Target, a HEPN domain-containing protein from Segatella: MKNGYVETAANRLYYAAYYAVSALLISYKYEASTHNGVIQMFGKVFLRNNIIDKKYGKTFNQLFSLRLTGDYEDRHILDMETEVLPLVEPAKELIDLVSEMAKKQLKELTL

Starting binder: MTREEIFREDPRVYEELLREFRRRARERRGPAEEVSVAFALADARVRLLLVEMELEGASDEEVRAVLKAHRAGFARVLRRL

Here is the predicted structure of the unmutated complex.
Amino acid sequence: MKNGYVETAANRLYYAAYYAVSALLISYKYEASTHNGVIQMFGKVFLRNNIIDKKYGKTFNQLFSLRLTGDYEDRHILDMETEVLPLVEPAKELIDLVSEMAKKQLKELTL
Amino acid sequence: MTREEIFREDPRVYEELLREFRRRARERRGPAEEVSVAFALADARVRLLLVEMELEGASDEEVRAVLKAHRAGFARVLRRL
């Protein structure tokens, strides 16, 4: 696996979760325009109120940290097997949950 | 949800929501949130698919082809709004 390929996968994994969480926030008519804003609003609305299990907040924060490592100019070389792969299934679970919630909420918004 | 189910559901759901948004925009009904949610969810699913393809050893060219096709589809629909 190429180093640039691993960092690309890490970025894609984070952004997959980021856009899914963003869709959930939009469907509930919340506004957040920065990465930290999305993380903070997700925690405030869904995690603090126990609507979504806090383990999903941990997953989202781990993905955010993985993106920061991959995006910094001081190039930390990510290891696919130990740093990216263990987050794939947790990320899929987070994405599935928030996507289904967003779709359900979206149907309520439309009538 | 399996990878195959995600593929089938994502394009169909996206197209249905976008068709509805375009209808409502012509009639000046409803908020733009429906389209924003649909785009965000479709983008999320494509990115997850690309990760899975990379994990299974897909070439850079195969990944770029999927991403290009996905973006072309979005652009075609957006031009009609």

All structures and binding changes here are computed predictions, not measurements.

## Design 1

The starting binder is the first incumbent, or best design so far. Its Leu17 has no steady target contact, and its Glu34 rests on target Leu106. Do L17M and E34I make a stronger or weaker candidate?

Result: Neither; predicted binding is similar, so the incumbent stays. Ile34 touches Leu106 and target Thr110, and contacts shift elsewhere, with no net benefit.

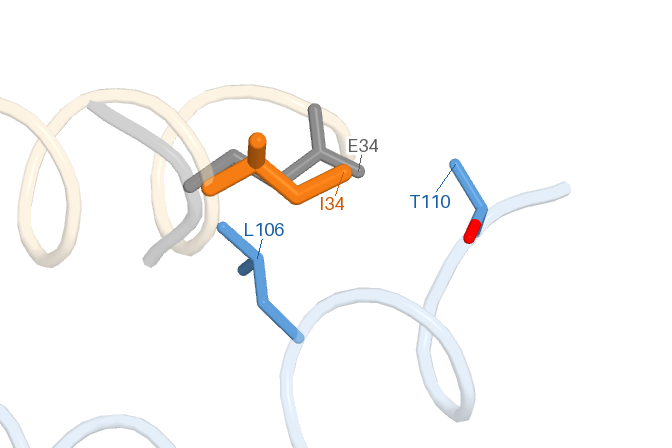
E34I beside target Leu106 and Thr110, with the old side chain gray, the new one orange and target residues blue. Throughout, dashed lines are the polar contacts of just the one model drawn; the text counts only contacts that most of the models share.

## Design 2

Binder Ser36 lies against target Ile26. True or false: S36R leaves binding about equal?

Result: False; predicted binding improves, and S36R is adopted. Arg36 keeps Ile26 and forms a salt bridge with target Glu31, the likely source of the gain.

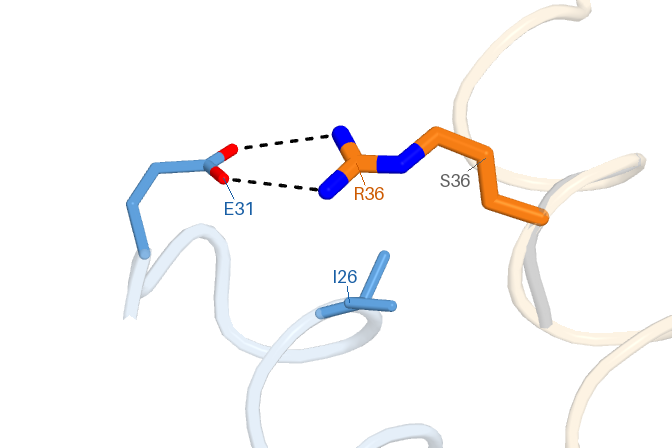
S36R with target Ile26 and Glu31.

## Design 3

Binder Leu41 contacts target Ala23, Ser99 and Lys103. Does L41V at least match the incumbent?

Result: No, it falls short in the prediction and is dropped. Val41 touches only Ser99, probably being too short to span this patch.

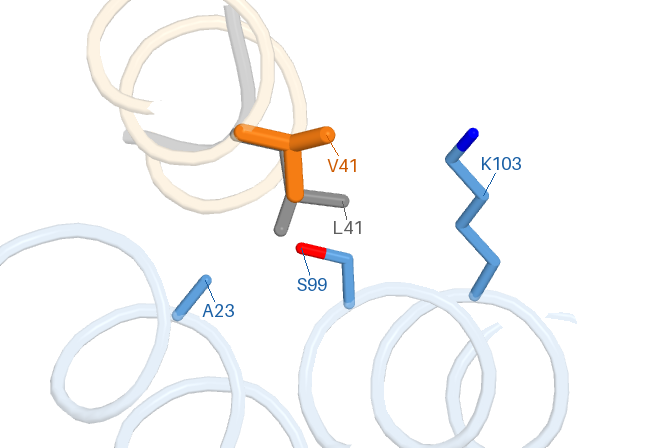
L41V with target Ala23, Ser99 and Lys103.

## Design 4

Binder Arg23 grazes target Thr110. Does R23E strengthen or weaken binding?

Result: Neither, by prediction, so the incumbent stays. Glu23 makes no steady contact, suggesting this position is too peripheral for its charge to matter.

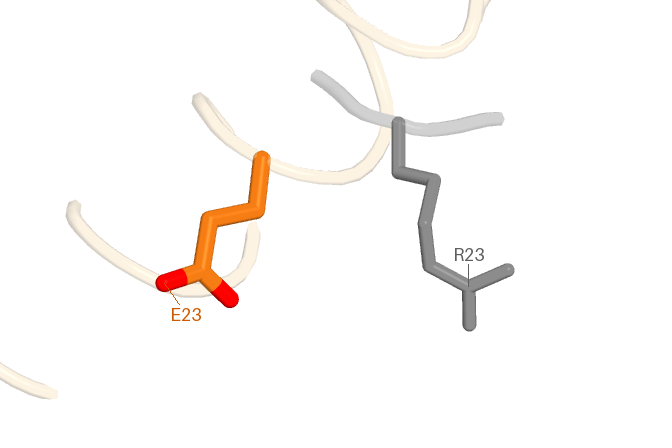
R23E, with the old binder overlaid on the new pose and no target residue close enough to draw.

## Design 5

Binder Arg24 has no steady target contact, Glu33 touches target Ile26 and Lys29, and Glu54 forms a salt bridge with target Arg12. True or false: R24H, E33Q and E54D together leave binding about equal?

Result: True, as modelled; none is kept. Gln33 adds hydrogen bonds to the target backbone at Ile26 and Ser27, while the shorter Asp54 only brushes target Ala9 and Arg12. Gain and loss may cancel.

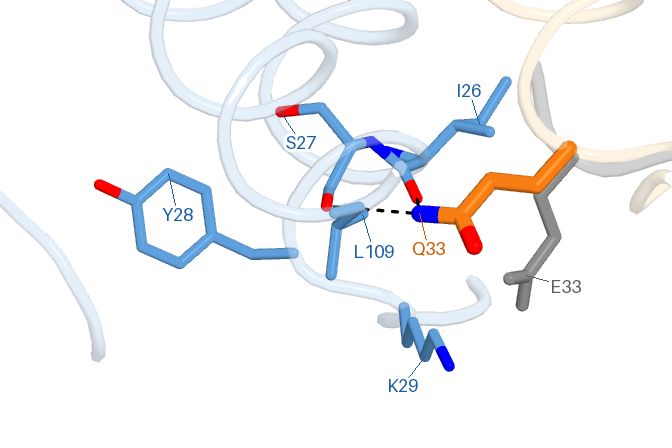
E33Q with target Ile26, Ser27, Tyr28, Lys29 and Leu109.

## Design 6

Binder Glu54 pairs with target Arg12, and Leu55 sits against target Met80 and Leu85. Is a variant with E54K and L55E at least as good as the incumbent?

Result: No, its predicted binding is far worse, and it is discarded. It cannot be placed reliably on the target. Lys54 may be repelled by Arg12, though the substitutions are not tested separately.

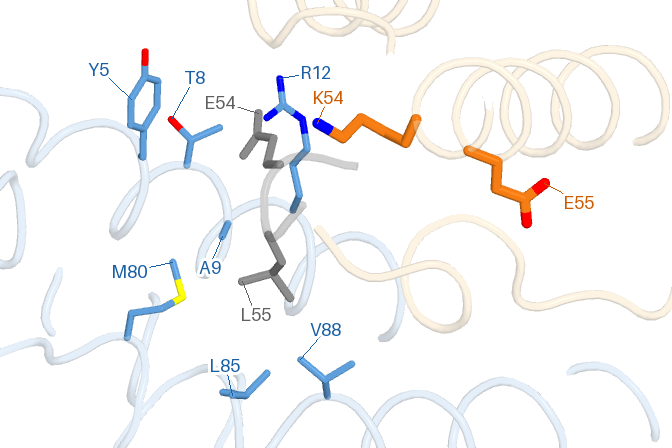
E54K and L55E overlaid on the earlier pose, near target Tyr5, Arg12, Met80 and Leu85.

## Design 7

Binder Glu33 touches target Ile26 and Lys29, and Val51 touches target Arg12 and Leu13. Do E33V and V51F make a stronger or weaker candidate?

Result: Stronger, the prediction says, and both are carried forward. Val33 keeps only Ile26, while Phe51 extends to target Ala9, Val84 and Val88. The ring plausibly fills a hydrophobic pocket, but its contribution is not isolated.

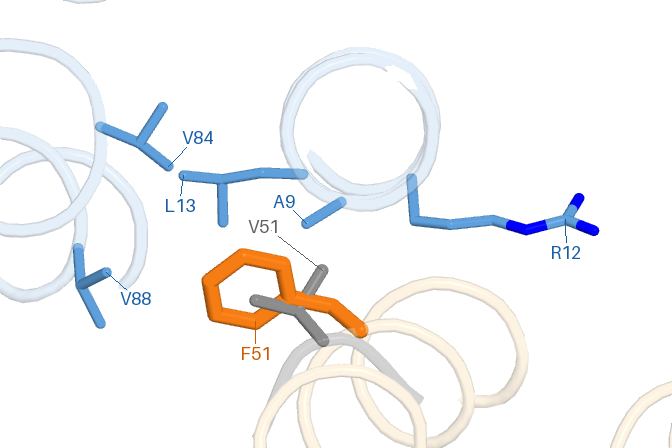
V51F with target Ala9, Arg12, Leu13, Val84 and Val88.

## Design 8

Binder Glu34 now rests on target Leu106 and Thr110. True or false: E34R binds about as well as the incumbent?

Result: True, by prediction, so Glu34 stays. Arg34 retains Leu106 alone, and charge seems unimportant here.

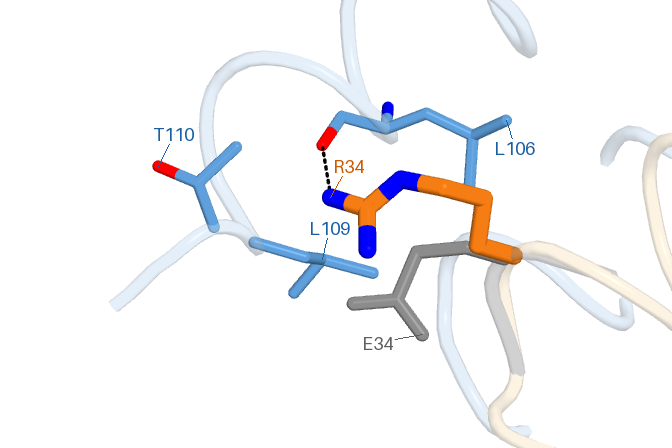
E34R with target Leu106, Leu109 and Thr110.

## Design 9

Binder Arg47 lies along target Tyr15, Ala16 and Tyr19, near the like-charged target Arg12. Does R47P at least equal the incumbent?

Result: No, it is predicted to bind far worse and is rejected. Pro47 touches Arg12 and Ala16 but neither tyrosine. Proline cannot donate a backbone hydrogen bond, so it probably disrupts the main binding helix.

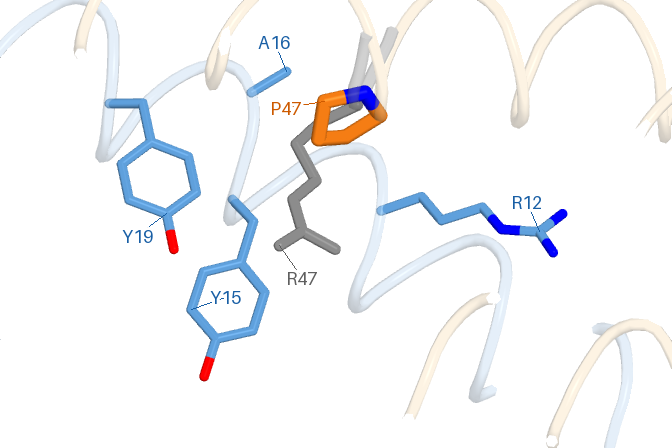
R47P with target Arg12, Tyr15, Ala16 and Tyr19.

## Design 10

Binder Ala40 touches target Ala23, and Phe51 sits among target Ala9, Arg12, Leu13, Val84 and Val88. Do A40G and F51N strengthen or weaken binding?

Result: They appear to weaken it in the model, and neither is kept. The binder shifts, Gly40 only skims the target, and Asn51 loses Leu13 and both valines. Lost hydrophobic packing, a helix loosened by glycine, or both could be responsible.

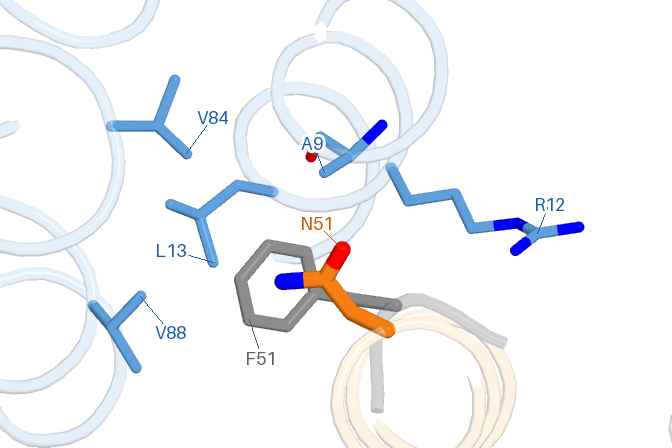
F51N with target Ala9, Arg12, Leu13, Val84 and Val88.

## Design 11

Binder Leu41 contacts target Ala23, Ser99 and Lys103, Asp43 touches target Tyr19, and Glu54 now touches target Thr8. True or false: L41F, D43V and E54I together leave binding about equal?

Result: False; computed binding is worse, so the incumbent stays. Phe41 trades Lys103 for target Ala20 and Ala102, Val43 keeps Tyr19, and Ile54 adds target Tyr5 and Ala9. Binder Arg47 loses Tyr19. The ring may crowd its site, but no single substitution can be blamed.

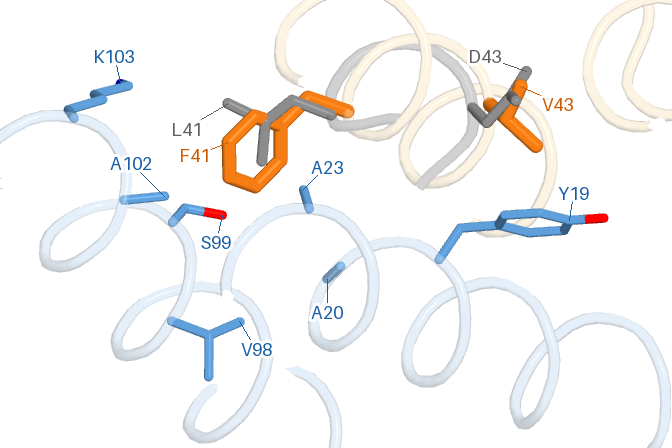
L41F and D43V near target Tyr19, Ala20, Ala23, Ser99, Ala102 and Lys103.

## Design 12

Binder Leu41 still spans target Ala23, Ser99 and Lys103. Does L41M do at least as well?

Result: Yes, it matches the incumbent's predicted binding without replacing it. Met41 loses Ala23 but keeps Ser99 and Lys103, apparently supplying the reach that valine lacks.

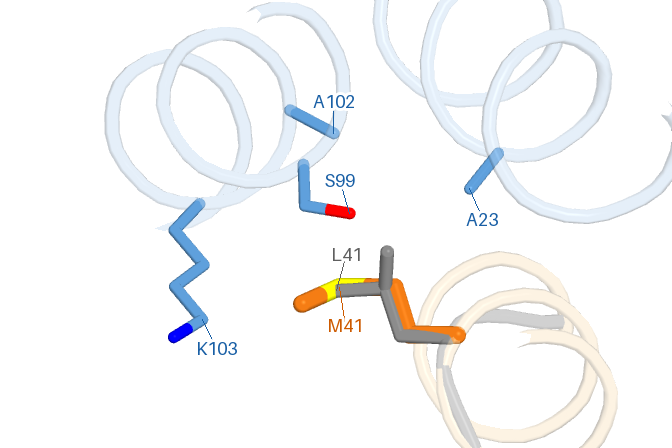
L41M with target Ala23, Ser99, Ala102 and Lys103.

## Design 13

Binder Glu34 lies against target Leu106 and Thr110. Is E34Y a stronger or weaker candidate?

Result: Neither; it looks equivalent in the prediction and is not kept. Tyr34 hydrogen-bonds to Thr110 and the Leu106 backbone, but binder Val33 loses target Ile26 and Phe51 loses target Val84. Bonds at this edge seem to add little.

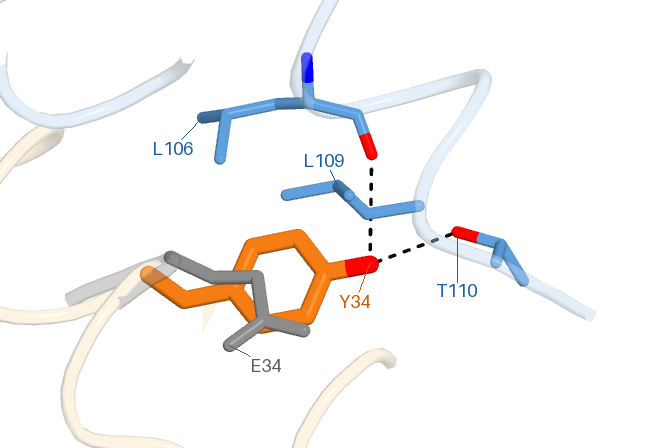
E34Y with target Leu106, Leu109 and Thr110.

## Design 14

Binder Arg47 contacts target Tyr15, Ala16 and Tyr19 near target Arg12. Binder Leu50 touches Arg12, and Glu52 forms a salt bridge with target Lys92. True or false: R47A, L50T and E52D together leave binding about equal?

Result: False; predicted binding is better, and all three are adopted. Ala47 touches only Ala16, Thr50 grazes Arg12, and Asp52 preserves the salt bridge. Relief of repulsion between the arginines may outweigh the lost packing, though this is not isolated. Alanine, unlike proline, also suits a helix.

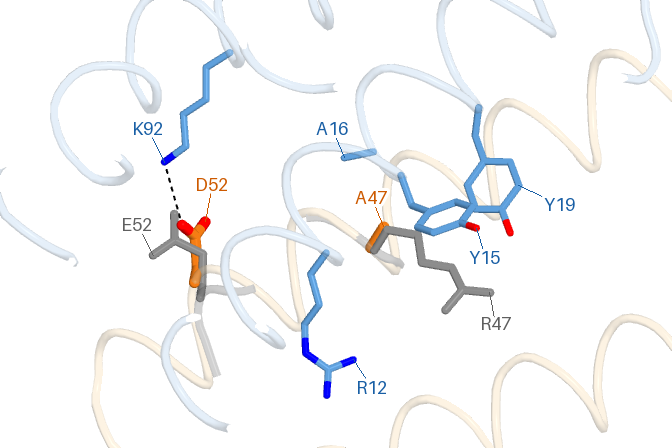
R47A and E52D with target Arg12, Tyr15, Ala16, Tyr19 and Lys92.

## Design 15

Binder Thr50 only brushes target Arg12. Is T50E at least as good as the incumbent?

Result: No, its expected binding is weaker, so Thr50 stays. Glu50 gains a salt bridge with Arg12, but binder Phe51 loses Arg12 and Glu54 loses target Ala9. The new pairing may disturb more useful packing nearby.

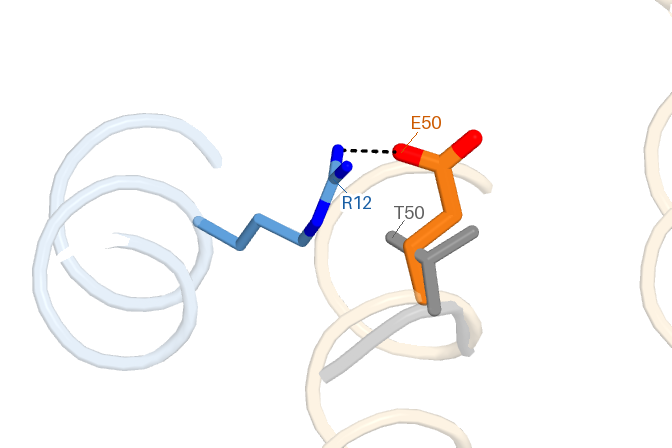
T50E with target Arg12.

## Design 16

Binder Val35 and Phe74 make no steady target contact. Do V35L and F74Q strengthen or weaken binding?

Result: They are predicted to strengthen it, and both are kept. Neither new residue contacts the target steadily, so direct contacts do not explain the gain. The effect may be indirect, as binder Glu54 gains a hydrogen bond to the backbone of target Ala9.

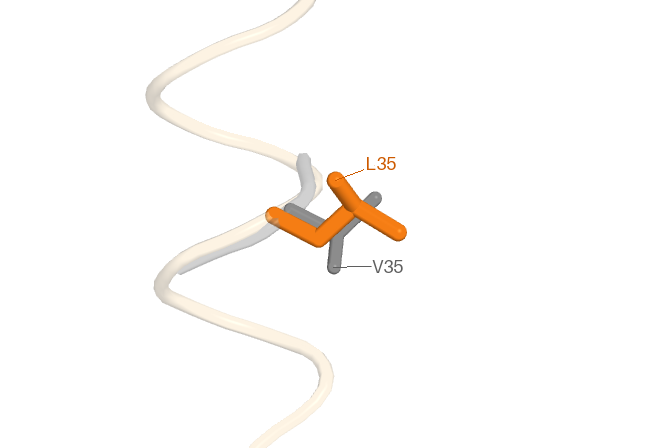
V35L, with no target residue close enough to draw.

## Design 17

Binder Leu55 rests on target Leu85, and Leu67 grazes target Arg12. True or false: L55E with L67E binds about as well as the incumbent?

Result: True, as computed; the incumbent stays. Glu55 hydrogen-bonds to target Tyr5 and Glu67 forms a salt bridge with Arg12, perhaps offset by binder Glu54 losing target Thr8 and Ala9. Tolerance of Glu55 here points toward E54K as the problem in Design 6, although the backgrounds differ.

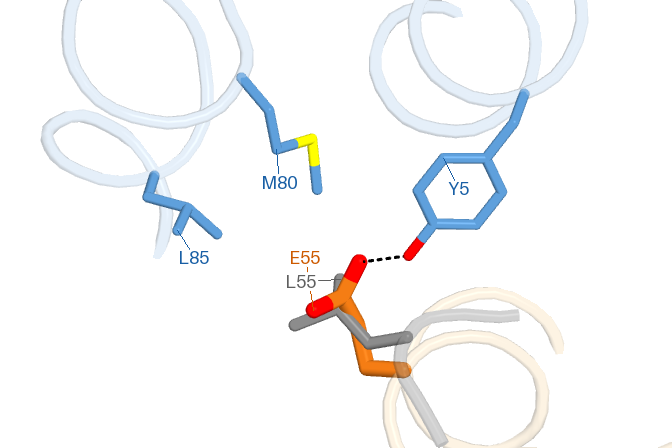
L55E with target Tyr5, Met80 and Leu85.

## What the predictions favor

The best binder is Design 16: MTREEIFREDPRVYEELLREFRRRARERRGPAVELRVAFALADARVALLTFDMELEGASDEEVRAVLKAHRAGQARVLRRL

It carries E33V, V35L, S36R, R47A, L50T, V51F, E52D and F74Q. Its modelled interface is confident, and its predicted binding is far better than the starting binder's.

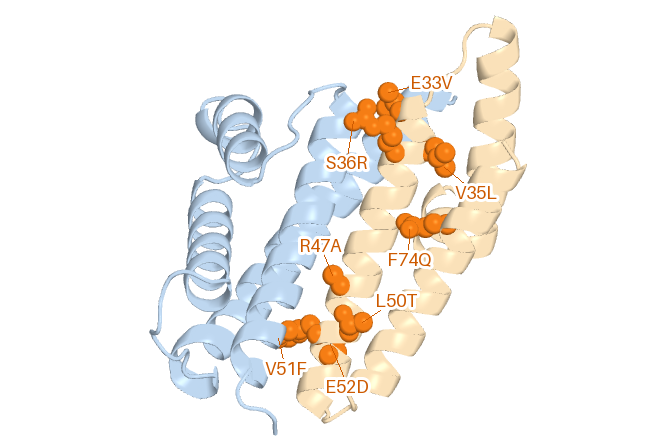
The final complex, with the target pale blue, the binder pale orange and side chains changed from the start as orange spheres.

The predictions favor a hydrophobic stripe along the binder's third helix. Val37 meets target Ile26, Ser27 and Leu106, while small Ala40, Ala44 and Ala47 fit against the target stretch from Ala16 to Ala23. Position 41 suits leucine or methionine, reaching target Ser99 and Lys103. Leu48 covers target Ala16, Lys92 and Ile95, and position 51 appears to want a large hydrophobe against target Ala9, Leu13 and Val88.

Complementary charges flank this stripe: binder Arg36 with target Glu31, an acid at 52 with target Lys92, and Glu54 with target Arg12. Binder position 34 tolerates varied side chains.

The predictions argue against proline at 47, valine at 41 and glutamate at 50, and less directly against asparagine at 51 or positive charge near target Arg12. An added salt bridge or hydrogen bond may bring no benefit when neighboring contacts are lost.